Q: The target is an SRPBCC family protein.

Target sequence: MGIMTNWPVAELNSVQRLRALAAGVSGAIVLERVVDAGVDDVWAILADFEHGFTMVQPDMRSVEIEARDGDSVTLVARSHYGMRARLRGIARPGYCWLQSRFLVIAMAAAPEPGGGTRVALTGGVRVPGRAAIVPVGVRRELRVSLDRLEGLLGT

Starting minibinder: DKKILKLLINQLAKTLEYIREVNFNIKISVKETLIDTLDINYGGIENPTEEQKKVIKVAKKLKKKFKKMTDEETSKYVEEKYKELNQ

Co-folded model of the target and the binder:
Amino acid sequence: MGIMTNWPVAELNSVQRLRALAAGVSGAIVLERVVDAGVDDVWAILADFEHGFTMVQPDMRSVEIEARDGDSVTLVARSHYGMRARLRGIARPGYCWLQSRFLVIAMAAAPEPGGGTRVALTGGVRVPGRAAIVPVGVRRELRVSLDRLEGLLGT
Amino acid sequence: DKKILKLLINQLAKTLEYIREVNFNIKISVKETLIDTLDINYGGIENPTEEQKKVIKVAKKLKKKFKKMTDEETSKYVEEKYKELNQ
Repeated sequence: MGIMTNWPVAELNSVQRLRALAAGVSGAIVLERVVDAGVDDVWAILADFEHGFTMVQPDMRSVEIEARDGDSVTLVARSHYGMRARLRGIARPGYCWLQSRFLVIAMAAAPEPGGGTRVALTGGVRVPGRAAIVPVGVRRELRVSLDRLEGLLGT
Repeated sequence: DKKILKLLINQLAKTLEYIREVNFNIKISVKETLIDTLDINYGGIENPTEEQKKVIKVAKKLKKKFKKMTDEETSKYVEEKYKELNQ
């Protein structure tokens, strides 16, 4: 948080936006990490839905972009076990929130004061009919995604 | 202070836009997200300046108000205050 500059903040940055939205989803955890890479390099991996994104996310065999209209995107993701999810949402530079009937996948990246890029990830399996994430294994899966991202960045 | 209230209400109105963009399959809690927005921006400030203290006070009052409201009431309150303060 940039306490000494731009305070009070007129608008949330991408990471703060993700945190605020996740607070409205019961059981959601936001896992953050500062990586030694520029925000454009980080986002080029995360927003490359058919390659980089697929490599970062747990249990994804393939992702296909089905539609894109401005910031609105629709993806079809397939697991190694044959499960299929149609993810819809918003993708912008440094910010992405995707959801299907069964999943939430959201990510953000913003320059870190003092250097590097702060990456934030949230998501997991939805509790049917509620604004909630099933709490089992979520932190571990988010940690795996951050580790994979750092591996792809060479950090 | 009306100037501080206007600043905070404008920030909360923008946060409502973020909620609406993603609130098509999973229903995100408006009040919890708006409370967290205030906490992110104004919570945990060590040695605040006098100007910061004024903003923190108004933010705390808004958080207390939202805790007593439903999501619908919170949305309506912020929208109405936004219109009132930005005429």

All structures and binding effects here are predictions rather than measurements.

What does the binder mutation Q52->D do?

A: Q52, in helix 3, rests against target W7. The variant ranks worse and is dropped. Its placement on the target is too uncertain for contacts to explain why.

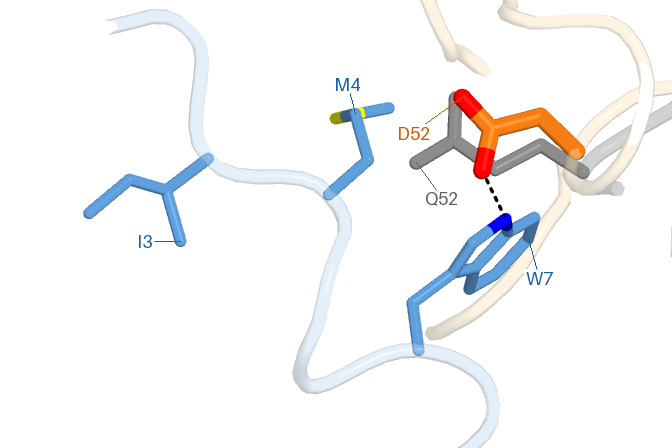
Q52->D near target I3, M4 and W7, with the old side chain gray, the new one orange and target residues blue. In every panel, a dashed line is a polar contact in that particular model; the text follows the consensus of the predictions, so the two can differ.

Q: What about N25->D?

A: This loop asparagine touches target Q99 and hydrogen-bonds through its backbone to target R126. Aspartate is predicted to stabilize the complex and enters the baseline. It forms a salt bridge with R126, so charge pairing probably helps in this setting.

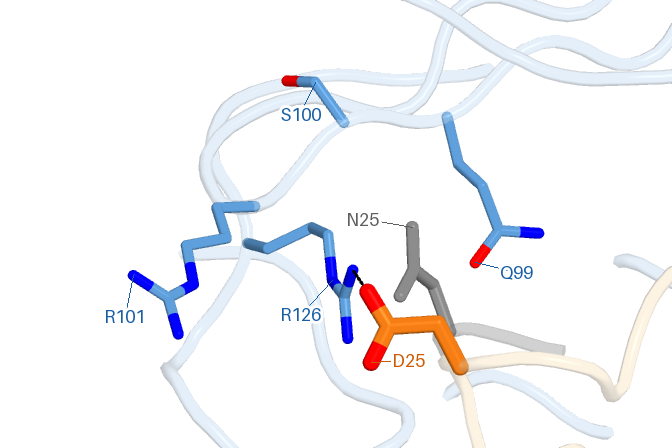
N25->D with target Q99, S100, R101 and R126.

Q: In helix 2, E32 only grazes target A23 and G24. How does E32->I fare?

A: It ranks far better and becomes the baseline. Isoleucine packs against both residues, whose small, uncharged surface probably suits a hydrocarbon better than a carboxylate. Contacts also shift elsewhere: binder V22 gains target I90, for example, while binder I19 loses target L21.

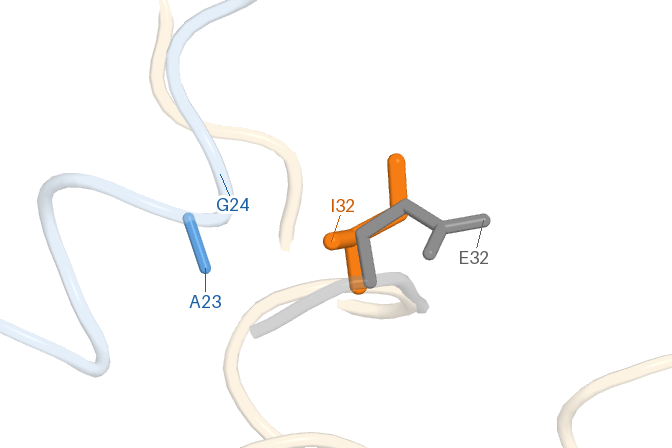
E32->I beside target A23 and G24.

Q: And V22->H, in helix 1?

A: V22 lies against target I90 and W97, with a backbone hydrogen bond to target Q99. The ranking hardly moves, so valine stays. Histidine keeps that packing, reaches target L21 and hydrogen-bonds to target Y95, but loses the Q99 bond. The gains and losses may cancel.

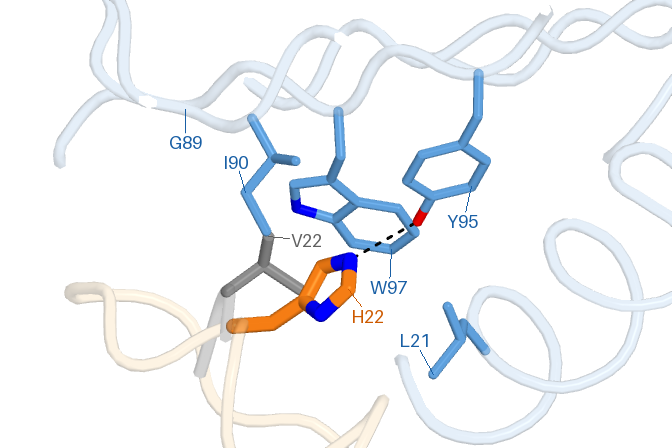
V22->H among target L21, G89, I90, Y95 and W97.

Q: D36, in helix 2, sits against target A20 and A23. What happens with D36->A?

A: The mutation is predicted to stabilize the complex and is carried forward. Alanine keeps only the A20 contact. The benefit likely comes from removing a charge that is costly to strip of water beside nonpolar residues.

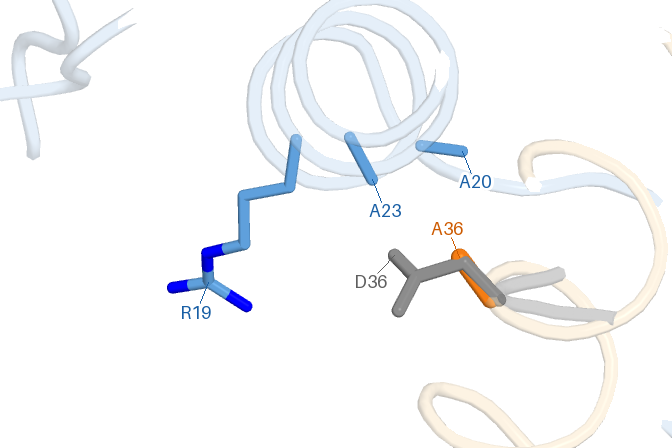
D36->A near target R19, A20 and A23.

Q: What if D25->N restores the loop's asparagine?

A: In this baseline, D25 touches target S100 and R101, and its backbone bonds to target Q99. The variant ranks about the same, so aspartate remains. Asparagine contacts Q99 and hydrogen-bonds to the S100 backbone. The salt bridge to target R126 is already absent from the baseline, which may be why the charge now matters little.

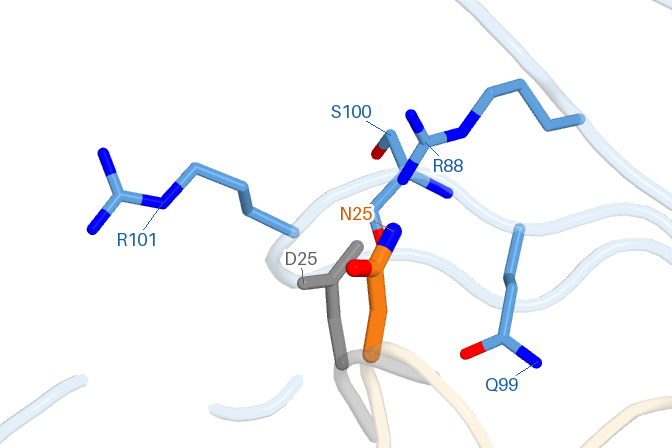
D25->N with target R88, Q99, S100 and R101.

Q: How about T33->W, in helix 2?

A: T33 hydrogen-bonds to the backbone of target A20 and G24 and nestles against target A20 and L21. Tryptophan ranks far worse and is discarded. It touches L21 and G24 and bonds to the L21 backbone, but both original bonds disappear, as does binder S29's packing against G24. The large ring probably disrupts a close fit.

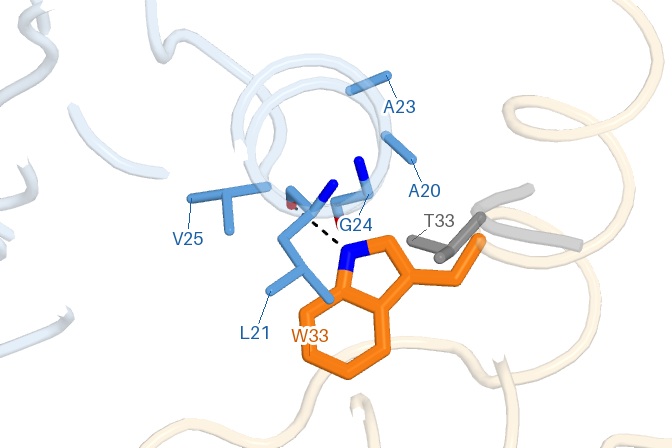
T33->W among target A20, L21, A23, G24 and V25.

Q: Q11, in helix 1, hydrogen-bonds to the backbone of target V9. What does Q11->W do?

A: It is predicted to destabilize the complex, so glutamine stays. Tryptophan bonds to the backbone of target A10 instead and lies against target A10 and L12. That packing may not repay the lost V9 bond or the cost of accommodating a bulky ring.

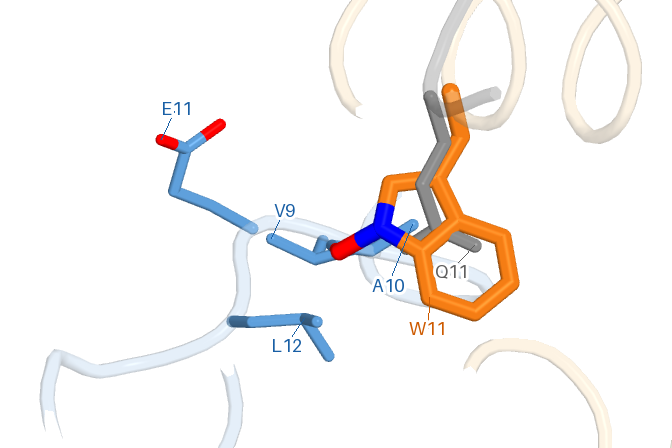
Q11->W beside target V9, A10, E11 and L12.

Q: And a charge reversal in the same helix, E21->K?

A: E21 touches target I90 and forms a salt bridge with target R92. Predicted stability is essentially unchanged, and the baseline stands. Lysine keeps the I90 contact but puts a positive charge near R92. Binder E17 takes over the salt bridge, which may compensate.

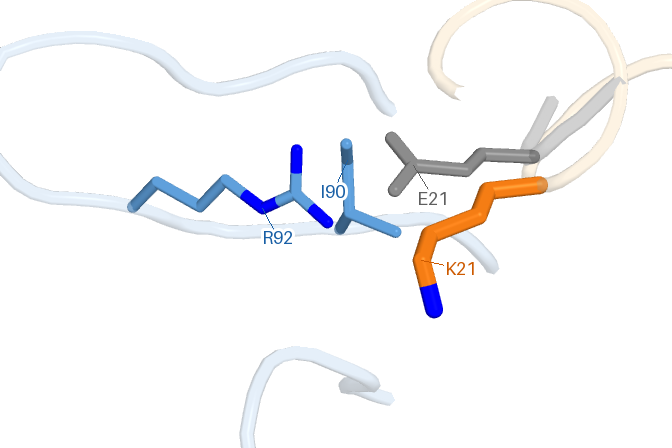
E21->K with target I90 and R92.

Q: E51, in helix 3, has no consistent contact with the target. What comes of E51->K?

A: It ranks level with the baseline and is not kept. Lysine only brushes target M4 and W7, probably too lightly to matter.

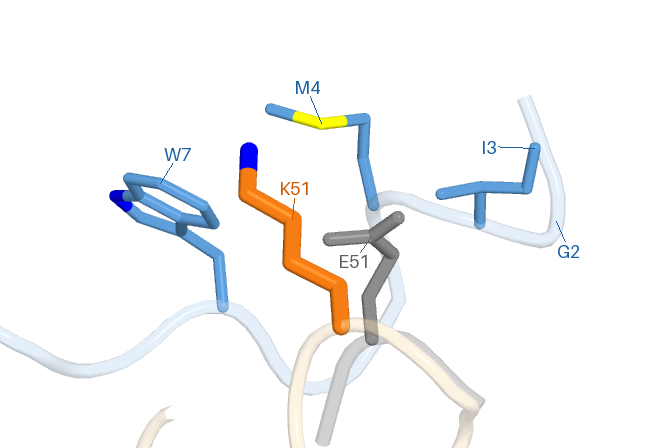
E51->K near target G2, I3, M4 and W7.

Q: L8, in helix 1, also lacks a regular target partner. How does L8->T compare?

A: The ranking is similar, so leucine remains. Threonine skims target V9, while binder L7 loses target P8 and binder Y42 loses target W7. Those contacts may contribute little.

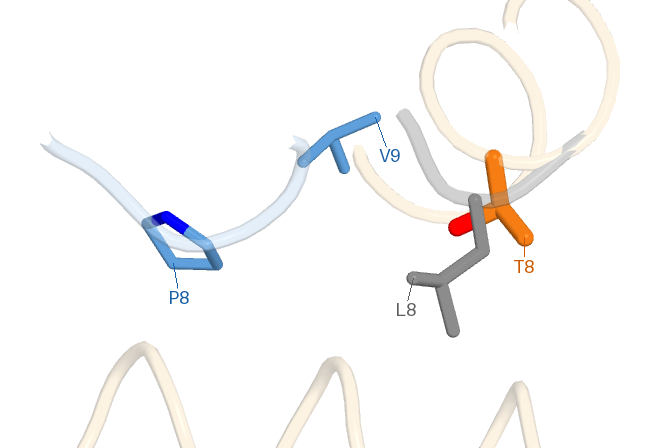
L8->T beside target P8 and V9.

Q: What about F24->P, in the loop?

A: F24 leans on target R88 and Q99. The mutation is predicted to be roughly neutral and is left out. Proline makes no lasting target contact, and binder V22 loses its hold on target I90 and Q99. The contacts do not explain why these losses are tolerated.

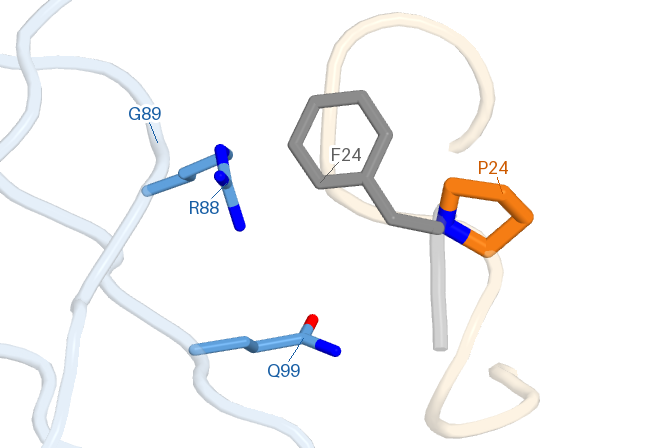
F24->P with target R88, G89 and Q99.

Q: Y42, in helix 2, lies against target W7 and P8. What does Y42->H change?

A: Little in the ranking, and tyrosine stays. Histidine has no persistent target contact, and binder I45 also loses W7. Binder E51 now packs against that tryptophan, perhaps offsetting the losses.

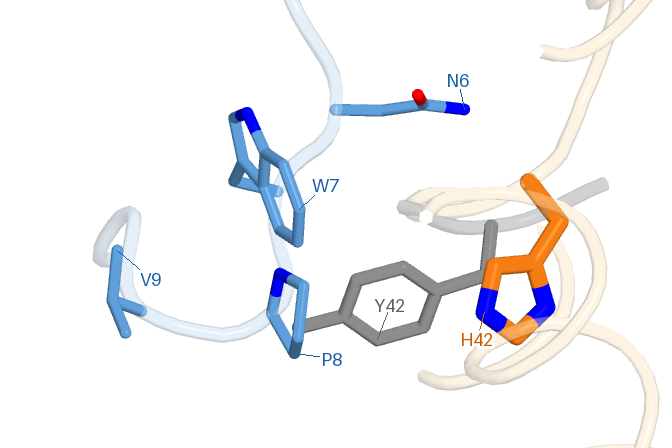
Y42->H near target N6, W7, P8 and V9.

Q: And K14->H, where the helix 1 lysine just reaches target E11?

A: The variant ranks about even with the baseline, which is retained. Histidine hydrogen-bonds to E11, but such a bond may gain little over the bonds both groups could make with water.

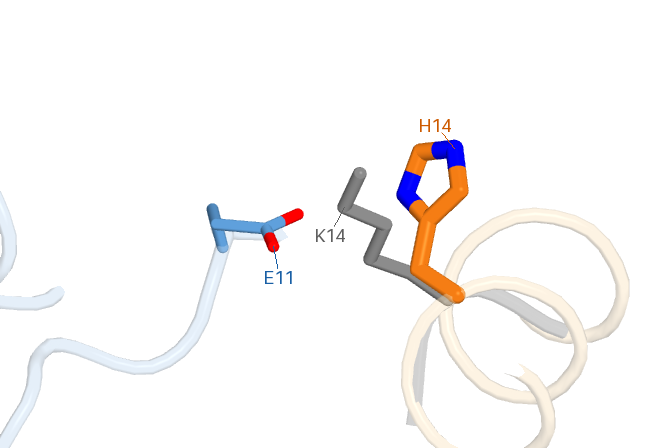
K14->H beside target E11.

Q: How does V22->I fare, given valine's packing against target I90 and W97 and its backbone bond to target Q99?

A: Predicted stability barely changes, so valine remains. Isoleucine preserves the W97 contact and Q99 bond while trading I90 for target L21. As with histidine, the site seems to accept a larger side chain without rewarding it.

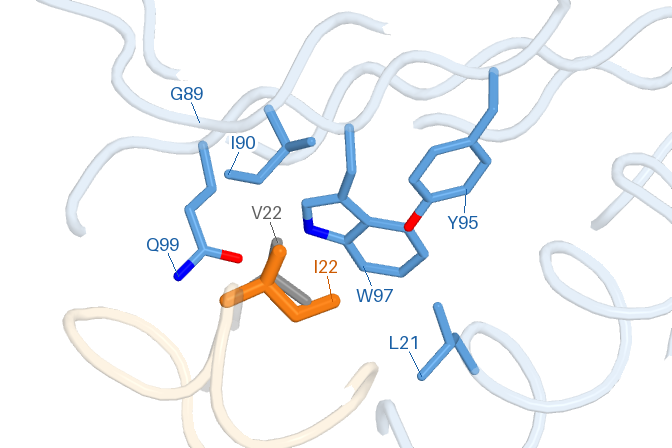
V22->I among target L21, G89, I90, Y95, W97 and Q99.

Q: L7, in helix 1, rests on target P8. What happens with L7->Q?

A: It ranks much the same and is not adopted. Glutamine finds no steady partner on the target, suggesting that the leucine contact is dispensable.

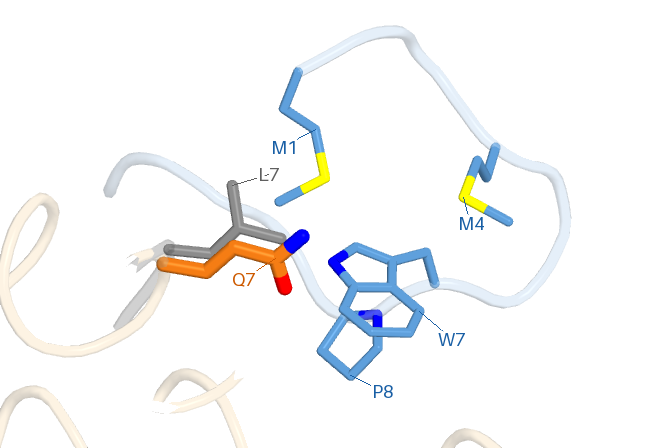
L7->Q near target M1, M4, W7 and P8.

Q: Which design ranks best overall?

A: The one carrying N25->D + E32->I + D36->A. It ranks far better than the start, and its interface is predicted with confidence.

Its sequence: DKKILKLLINQLAKTLEYIREVNFDIKISVKITLIATLDINYGGIENPTEEQKKVIKVAKKLKKKFKKMTDEETSKYVEEKYKELNQ

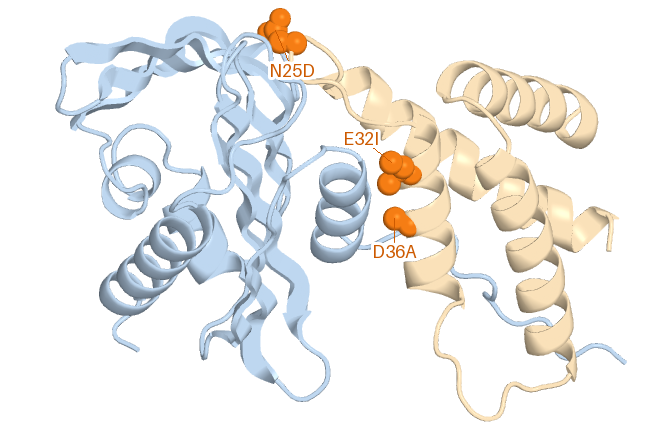
The whole final complex, with the target pale blue, the binder pale orange and the side chains from N25->D + E32->I + D36->A as orange spheres.

Q: So what does this target want from a binder?

A: The predictions favor a close-fitting, uncharged face on binder helix 2 against target A20, L21, A23 and G24. That means a hydrophobic side chain such as isoleucine at binder position 32, a compact hydrogen-bonding one such as threonine at 33, and a small nonpolar one such as alanine at 36. Glutamine is preferred to tryptophan at 11, where it bonds to the backbone of target V9.

In the modelled complex, binder V22 and I28 also pack against target W97, while the backbones of binder I26 and S29 bond to target Q99 and G24, respectively. Of these four binder positions, only 22 is varied, and it tolerates histidine or isoleucine. Aspartate at binder position 25 appears helpful when it pairs with target R126, but asparagine ranks similarly in the best design. The single substitutions at binder positions 7, 8, 14, 21, 24, 42 and 51 make little difference.

The predictions argue against acidic side chains at binder positions 32 and 36, tryptophan at 11 or 33, and aspartate in place of Q52 beside target W7.